# Substitutions in a minibinder against a streptococcal acetyltransferase

The starting design is a 78-residue minibinder that rests several strands and loops against the ribosomal protein bS18-alanine N-acetyltransferase of Streptococcus. Every structure and outcome here is computed, and none comes from a binding experiment.

Target sequence: MSPLTSQEVYSFLSQVYPSGSPWTEAMIARDLEREDTHFWTVYQGAVLAALCVVQDLAGEQEILQLGVLPAYRGQGLARDLLLSLPGGEPYFLEVRESNQAARRLYESIGFVELGRRPNYYQNPKEDAVLMKGDLHGREDHSGL

Starting binder: MIIIEILLPDGEEIEVEIDEDDLEDGIVEVTVENEDGEEYDLTIEFPDDDWARVTSDNFQAHSRNLGGRYIFRFALIL

Modelled complex:
Amino acid sequence: MSPLTSQEVYSFLSQVYPSGSPWTEAMIARDLEREDTHFWTVYQGAVLAALCVVQDLAGEQEILQLGVLPAYRGQGLARDLLLSLPGGEPYFLEVRESNQAARRLYESIGFVELGRRPNYYQNPKEDAVLMKGDLHGREDHSGL
Amino acid sequence: MIIIEILLPDGEEIEVEIDEDDLEDGIVEVTVENEDGEEYDLTIEFPDDDWARVTSDNFQAHSRNLGGRYIFRFALIL
Repeated sequence: MSPLTSQEVYSFLSQVYPSGSPWTEAMIARDLEREDTHFWTVYQGAVLAALCVVQDLAGEQEILQLGVLPAYRGQGLARDLLLSLPGGEPYFLEVRESNQAARRLYESIGFVELGRRPNYYQNPKEDAVLMKGDLHGREDHSGL
Repeated sequence: MIIIEILLPDGEEIEVEIDEDDLEDGIVEVTVENEDGEEYDLTIEFPDDDWARVTSDNFQAHSRNLGGRYIFRFALIL
């Protein structure tokens, strides 16, 4: 199995975002080397079908990217990725106020709104909803 | 002192210390330099005590307040 490459991630993000990847390939390459940044993936055959990028920011887990290739949407891959993340610490994210599908997904697995950040997004200008979730991870023998 | 960590668009990471006394209405402008001597003029805004944003040309980043530390990674403004 080949390691995930910055070019592979860049290509993935370019397909997920209509306007192209918000991150440069150089930034992705740096993130792949960081000990505090983890790339969680779902492959369908040889295709990187879903990606979640998480960064530990001073003991708090930030979800920086969560995406599914258009052809693989509607199969629960994003939910599966989120539910597979390590538990025990809270996760934080921002999402466009208008992105009802993503917000419903996050709410369905226990994320709650903490607040709004005005004019956080551009093109178009839009507020972000800040959300926090306590995830329990996989392989928990607590009976949950 | 406010600690700013920034992942630049060229993949280089830098750290900047901001004296809180230099803020005017929650805003400070600073210039930083990468290893190649390229300059980035940063506008750093603290809209409240929970988060901050930084802008430079067509890139921006946001960070939560992490105990007086902010961690930014630039993204192209699309």

Residues belong to the binder unless marked as the target's. Leu7 and Glu13 meet a target helix at Arg30, and Arg73 lies nearby against target Trp23. Trp51, Arg53 and His62 engage the target's 117–120 segment, while Arg64 pairs with acidic target strands. The binder's tail runs past target Pro22.

Each variant is made from, and compared with, the best design so far, called the incumbent.

## 1. Position 66

Leu66, in a loop, packs against target Leu57. What follows from Leu66 to Lys?

Predicted binding is essentially unchanged, and the starting design stays. Lysine keeps the Leu57 contact, probably through its hydrocarbon stem, and adds a salt bridge to target Glu62 that brings no evident benefit here.

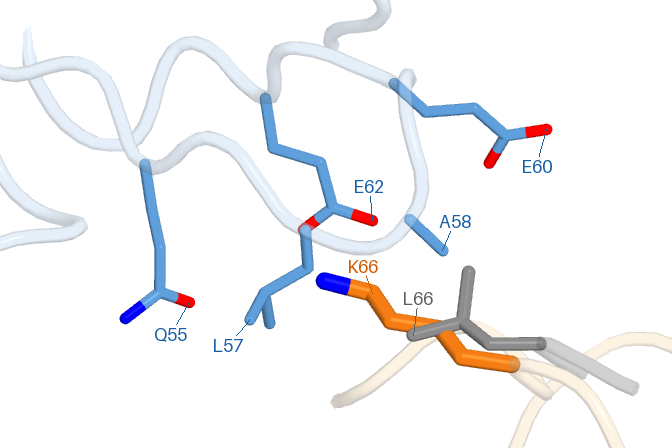
Leu66 to Lys near target Leu57 and Glu62, with the old side chain gray, the new one orange and target residues blue. Only one of the repeated predictions is pictured each time, with dashes for its possible hydrogen bonds; the text goes by what most predictions agree on, which may be fewer bonds.

## 2. Position 73

Arg73, on a strand, lies against target Trp23, Met27 and Leu64 and forms a salt bridge with target Asp31. How does Arg73 to Ala fare?

It is expected to reduce affinity greatly and is discarded. The variant cannot be placed reliably on the target. A methyl group presumably replaces neither arginine's long packing surface nor its charge.

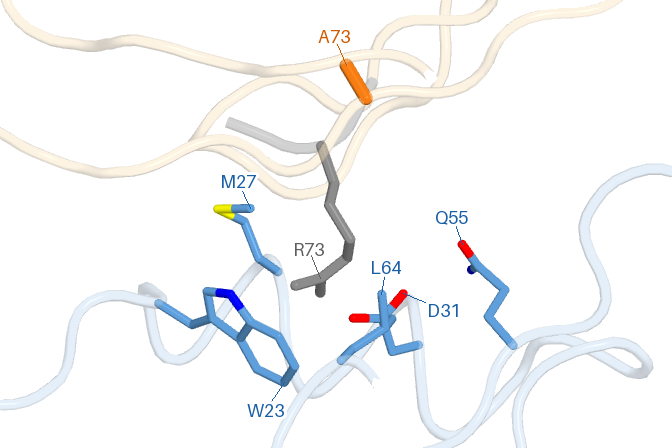
Arg73 to Ala, overlaid on the earlier pose, with target Trp23, Met27, Asp31 and Leu64.

## 3. Positions 74 and 78

Phe74 grazes target Trp23 and Met27. The terminal Leu78 touches target Ser19 and Pro22, and its backbone hydrogen-bonds to target Asn123. What do Phe74 to Glu and Leu78 to Ser do?

Predicted binding is about the same, so neither is kept. Glu74 remains peripheral, Ser78 has no stable contact, and Leu76 and Ile77 lose their hold, while Gln60 picks up target Gln122. The tail's contacts may be fairly dispensable.

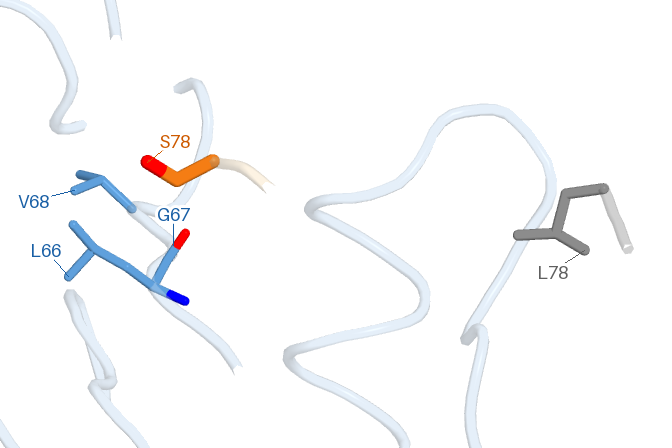
Leu78 to Ser near target Leu66, Gly67 and Val68, with the old binder overlaid on the new pose.

## 4. Positions 59 and 66

Phe59, in a loop, brushes target Thr24, and Leu66 rests on target Leu57. What comes of Phe59 to Arg with Leu66 to Asn?

Predicted binding is sharply reduced, with no trustworthy pose, and the incumbent stands. Short, polar asparagine may cover Leu57 poorly, or Phe59 may support the binder's fold. The pair cannot separate these explanations.

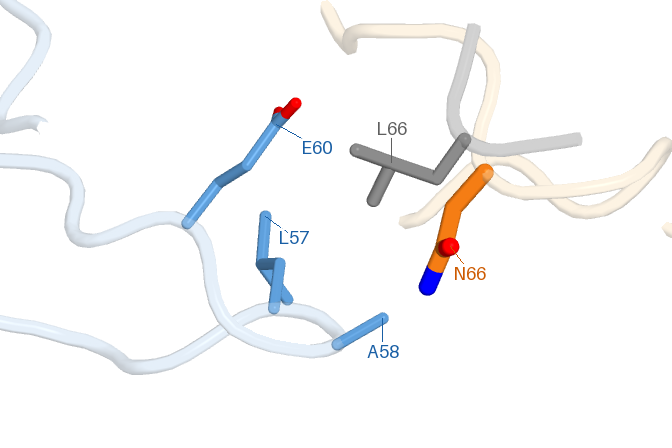
Leu66 to Asn beside target Leu57, Ala58 and Glu60.

## 5. Position 8

Leu8, on the first strand, makes only glancing contact with target Met27. What is the effect of Leu8 to Ile?

Predicted affinity holds level, and leucine stays. Isoleucine touches Met27 just as lightly, and its similar size and hydrophobicity probably let it fill the same role.

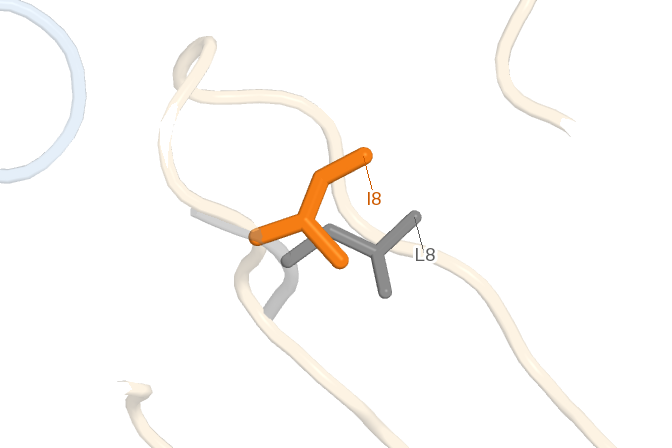
Leu8 to Ile, with no target residue near enough to draw.

## 6. Positions 50 and 62

Asp50 sits at the fringe of target Arg117. His62 packs against target Tyr120 and hydrogen-bonds to its backbone. How do Asp50 to Leu and His62 to Arg fare?

The pair is expected to reduce affinity severely and is dropped. No dependable pose emerges. Arginine may not reproduce histidine's compact fit, and the pair also makes the binder more positive near Arg117. Either substitution could be responsible.

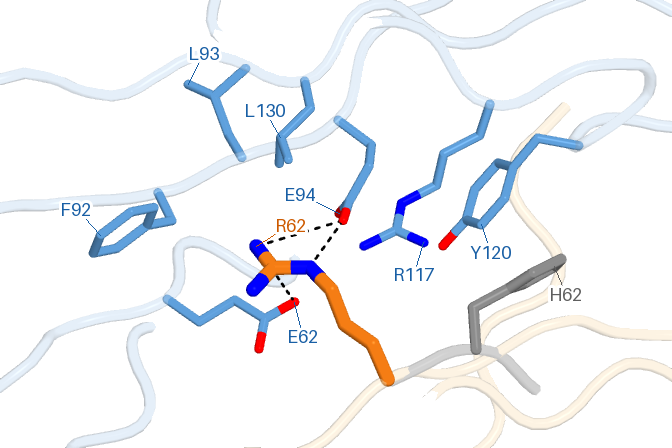
His62 to Arg among target residues including Glu94, Arg117 and Tyr120.

## 7. Positions 13 and 78

Glu13, on the second strand, packs against target Arg30 and forms salt bridges with it and target Arg34. Leu78 touches target Ser19, Pro22 and Asn123. What happens with Glu13 to Val and Leu78 to Arg?

Predicted binding is improved, and this variant becomes the incumbent. Val13 still packs on Arg30, Glu5 takes over the pairing with Arg34, and Arg78 retains only Ser19. Valine suits strands and may steady this one, but neither substitution can be credited alone.

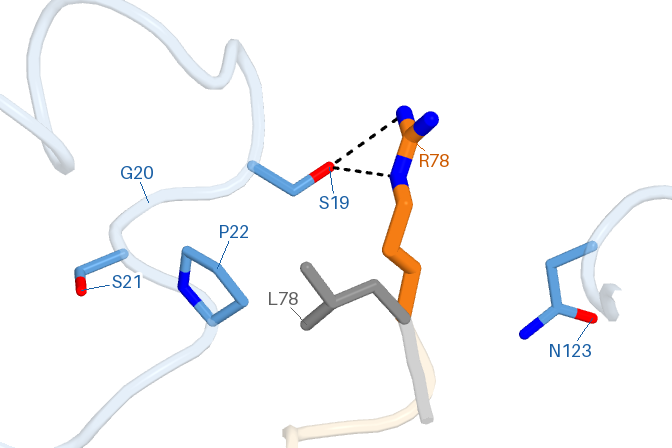
Leu78 to Arg near target Ser19, Pro22 and Asn123.

## 8. Positions 66 and 74

Leu66 covers target Leu57, while Phe74 skims target Pro22, Trp23 and Met27. What do Leu66 to Glu and Phe74 to Ile bring?

Predicted binding is much reduced and the pose becomes uncertain, so both are rejected. Glu66 would bring negative charge near target Glu60 and Glu62, making repulsion plausible, although Ile74 may contribute.

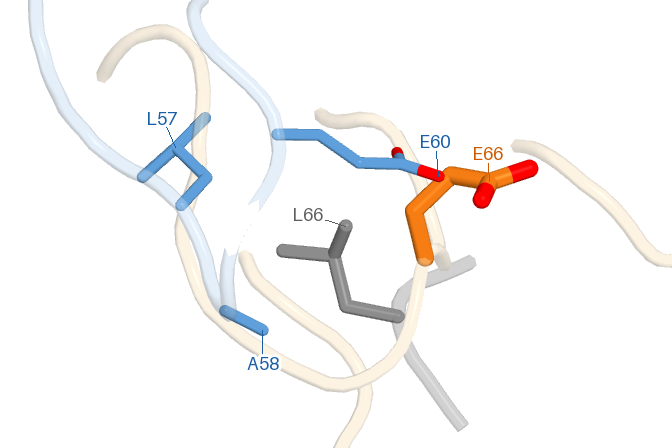
Leu66 to Glu, overlaid on the earlier pose, with target Leu57, Ala58 and Glu60.

## 9. Position 8

Leu8 still lies at the edge of target Met27. How does Leu8 to Met compare?

It is expected to reduce affinity and is not kept. Met8 is equally peripheral, and Arg73 gains contact with Met27. However, Trp51 and His62 lose interactions with target Tyr120, and Arg53 loses its hydrogen bond to target Asn119. Replacing a branched side chain with a flexible one may shift how the binder sits.

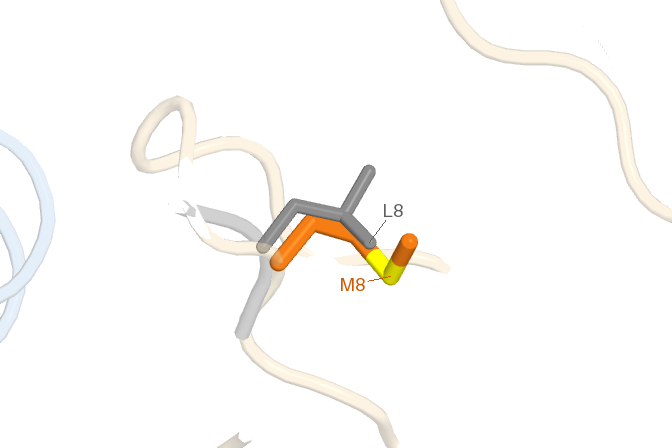
Leu8 to Met, with no target residue within drawing range.

## 10. Positions 75 and 78

In the tail, Ala75 touches target Pro22 and Arg78 touches target Ser19. What results from Ala75 to Gln with Arg78 to Glu?

Predicted binding hardly moves, and the incumbent remains. Gln75 reaches target Trp23 as well as Pro22. Glu78 keeps Ser19 and makes a backbone hydrogen bond to target Asn123. The terminus appears to tolerate either charge.

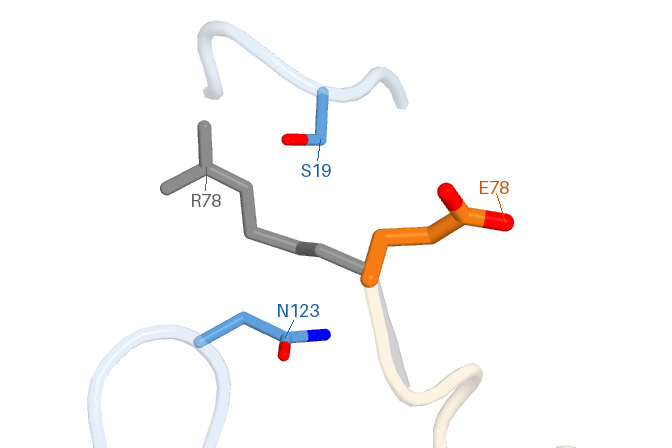
Arg78 to Glu beside target Ser19 and Asn123.

## 11. Positions 66 and 73

Leu66 contacts target Leu57. Arg73 packs against target Trp23 and Leu64, pairs with target Asp31 and hydrogen-bonds to target Gln55. What follows from Leu66 to Trp and Arg73 to Met?

A large loss of affinity is predicted, without a credible pose, and the variant is set aside. Methionine offers a long nonpolar chain but lacks arginine's charged tip. That fits the alanine result, though bulky Trp66 could also be responsible.

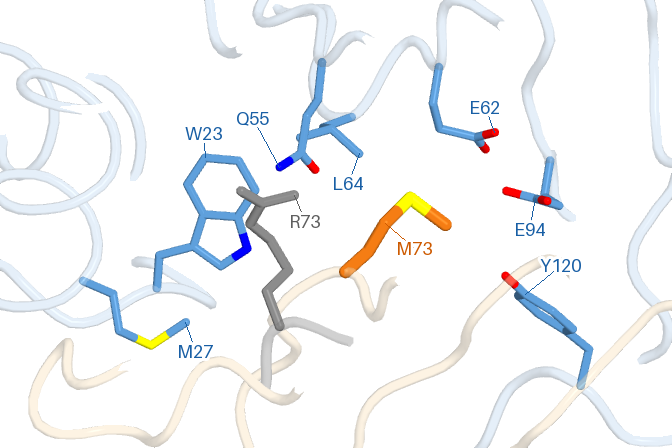
Arg73 to Met, overlaid on the earlier pose, with target residues including Trp23, Gln55 and Leu64.

## 12. Position 64

Arg64, on a strand, forms salt bridges with target Glu60 and Glu62 and rests against target Phe92. What does Arg64 to Tyr do?

Predicted binding is reduced, so arginine stays. Tyrosine packs instead against target Arg117 and Leu130. Those contacts apparently do not make up for the lost charge pairing with this acidic patch.

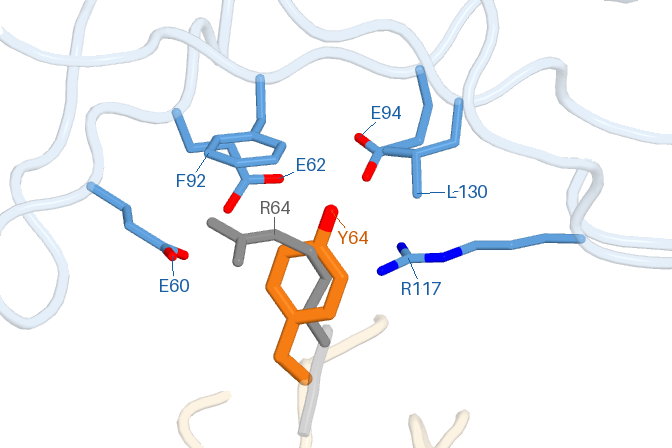
Arg64 to Tyr among target Glu60, Glu62, Phe92, Arg117 and Leu130.

## 13. Positions 7 and 78

Leu7, on the first strand, packs against target Met27 and Arg30, and Arg78 touches target Ser19. How do Leu7 to Arg and Arg78 to Lys fare?

Together they are expected to reduce affinity, and neither is adopted. Arg7 pairs with target Asp31 but lies against the like-charged target Arg34, and Val13 loses Arg30. Lys78 stays on Ser19 and hydrogen-bonds to its backbone. Lost packing on the helix seems the likelier cause.

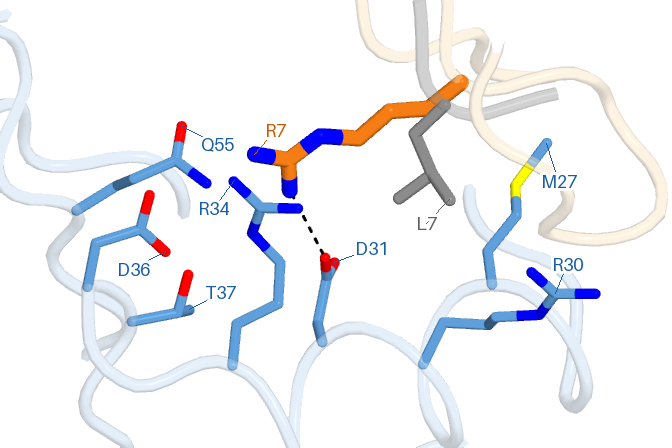
Leu7 to Arg near target Met27, Arg30, Asp31 and Arg34.

## 14. Positions 7 and 12

Leu7 sits on target Met27 and Arg30, while Glu12 only brushes Arg30. What about Leu7 to Tyr with Glu12 to Gln?

Predicted binding is reduced, leaving the incumbent in place. Tyr7 packs on target Arg34 and hydrogen-bonds to it and target Gln55, while Gln12 remains marginal. The new bonds may not repay the loss of leucine's contacts, though removing Glu12's charge could also matter.

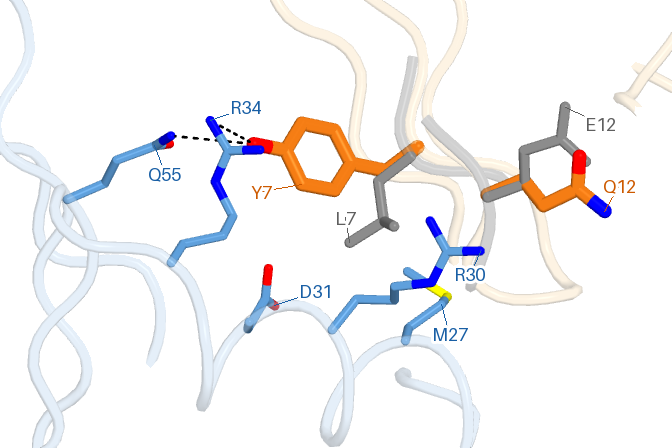
Leu7 to Tyr and Glu12 to Gln, with target Met27, Arg30, Arg34 and Gln55.

## 15. Positions 7 and 8

Leu7 packs against target Met27 and Arg30, and Leu8 grazes Met27. What comes of Leu7 to Phe with Leu8 to Ala?

The pair is expected to reduce affinity and is passed over. Phe7 moves to target Asp31 and Arg34, and Ala8 remains peripheral. As with Met8, Trp51 loses target Tyr120 and Arg53 loses target Asn119. The ring may be too large for leucine's spot, and alanine may also unsettle the binder's seating.

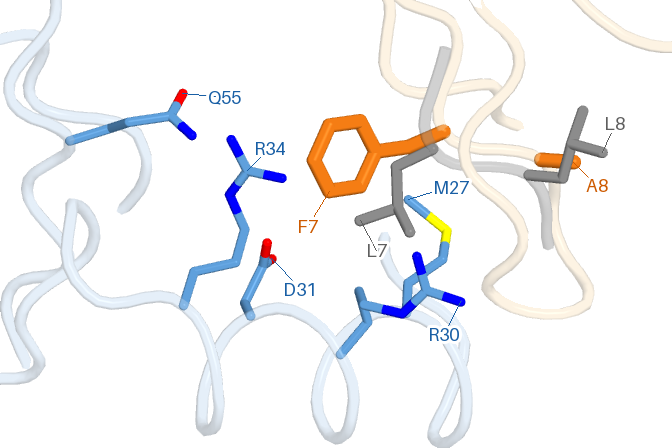
Leu7 to Phe and Leu8 to Ala, with target Met27, Arg30, Asp31 and Arg34.

## 16. Position 66

Leu66 still packs against target Leu57. What does Leu66 to Lys do in an incumbent carrying Val13 and Arg78?

It is expected to enhance affinity and is carried forward. Lys66 again keeps Leu57 and pairs with target Glu62. Arg64 now packs against Glu62 instead of pairing with it, Asp50 gains a salt bridge to target Arg117, and Arg73 loses target Gln55. Lysine's own contacts match those in variant 1, so the gain probably depends on the surrounding interface.

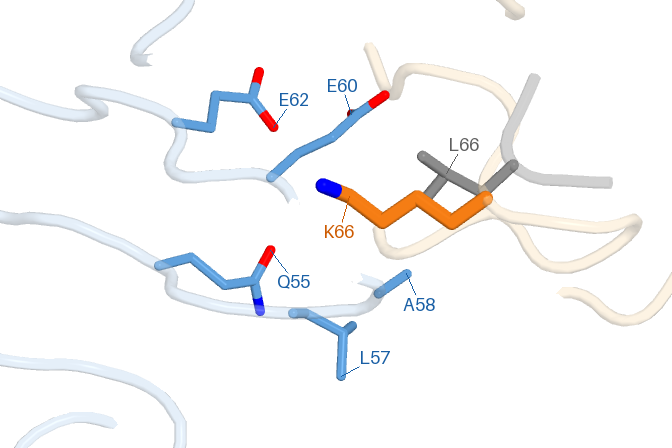
Leu66 to Lys with target Gln55, Leu57, Glu60 and Glu62.

## 17. Positions 73 and 75

Arg73 lies against target Trp23 and Leu64, pairs with target Asp31 and now hydrogen-bonds to target Thr37. Ala75 touches target Pro22. How do Arg73 to Val and Ala75 to Ile fare?

Predicted binding is drastically reduced, with no reliable placement, and both are discarded. Valine has neither arginine's reach nor its charge. The alanine result points to position 73, although Ile75 is not tested alone.

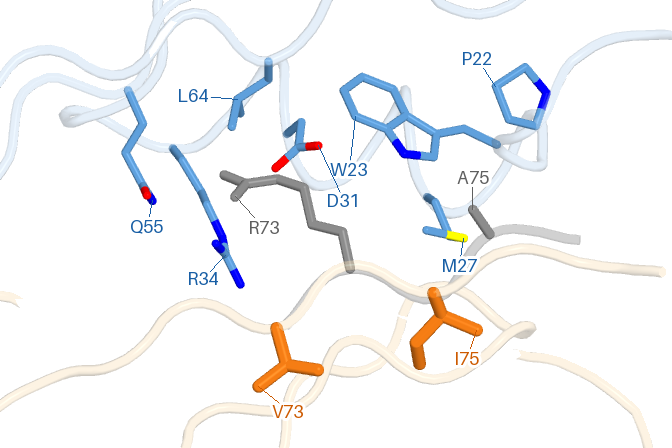
Arg73 to Val and Ala75 to Ile, overlaid on the earlier pose, with target Pro22, Trp23, Asp31 and Leu64.

## 18. Positions 60 and 74

Gln60, on a strand, skims target Tyr120 and Gln122. Phe74 lightly touches target Pro22, Trp23 and Met27. What happens with Gln60 to Glu and Phe74 to Leu?

Predicted binding is greatly improved, making this variant the incumbent. The binder's Glu60 only brushes Gln122, Leu74 only brushes Pro22 and Met27, and Ile71 loses target Leu57. These contacts do not explain the gain, and neither substitution is tested alone.

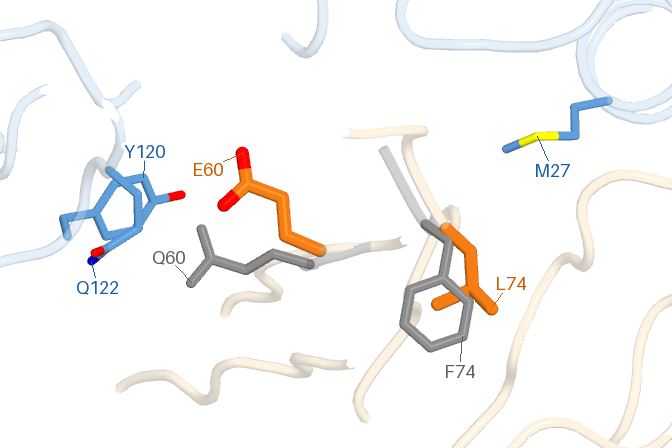
Gln60 to Glu and Phe74 to Leu, with target Met27, Tyr120 and Gln122.

## 19. Positions 51 and 66

Trp51, on a strand, packs against target Arg117 and Tyr120. Lys66 covers target Leu57 and pairs with target Glu62. What follows from Trp51 to Gln and Lys66 to Tyr?

The pair is expected to reduce affinity substantially and is rejected. Gln51 keeps only Arg117. Tyr66 keeps Leu57 but offers Glu62 just a hydrogen bond, and Arg64 resumes that salt bridge. Losing the broad indole ring, the lysine's charge or both could account for the drop.

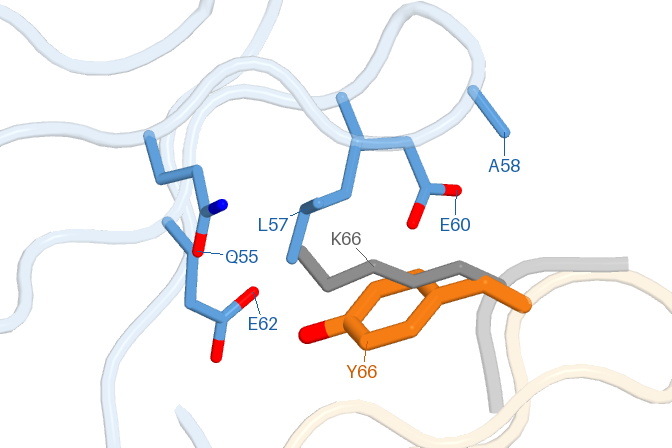
Lys66 to Tyr beside target Leu57, Glu60 and Glu62.

## The resulting design

The best design is variant 18, which carries Glu13 to Val, Gln60 to Glu, Leu66 to Lys, Phe74 to Leu and Leu78 to Arg. Its predicted binding is greatly improved over the start, and its interface is modelled with confidence.

Final binder: MIIIEILLPDGEVIEVEIDEDDLEDGIVEVTVENEDGEEYDLTIEFPDDDWARVTSDNFEAHSRNKGGRYIFRLALIR

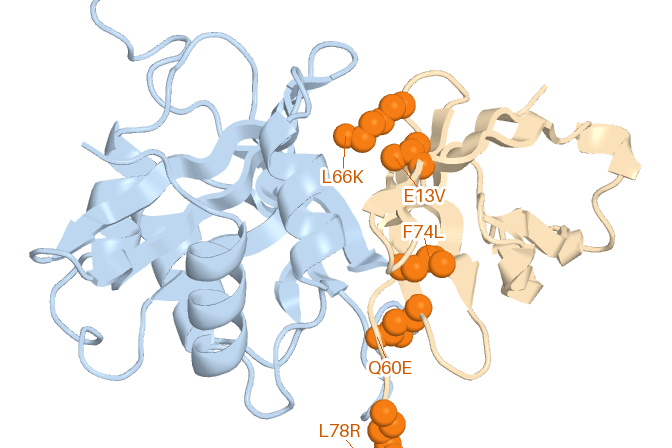
The final complex, with the target pale blue, the binder pale orange and side chains that differ from the start as orange spheres.

## What this target wants

The predictions favor arginine at position 73, with its stem against target Trp23 and Leu64 and its charge at target Asp31. Every variant replacing it loses a dependable pose. They also favor positive side chains facing target Glu60, Glu62 and Glu94, supplied by Arg64 and Lys66, with the lysine also covering target Leu57.

On the target helix, the predictions favor moderately sized aliphatic residues: Leu7 against Met27 and Arg30, and Val13 against Arg30, with Glu5 pairing to target Arg34. The ring side chains of Trp51 and His62 appear suited to target Tyr120, though each is replaced only in a pair. Away from the main contacts, they favor leucine or isoleucine at position 8 and the binder's Glu60 and Leu74 together, while position 78 looks permissive.

The predictions argue against neutral residues at 73, tyrosine at 64 and methionine at 8. With less certainty, because the evidence comes from pairs, they disfavor arginine or aromatic rings at 7 and acidic, short polar or aromatic side chains at 66.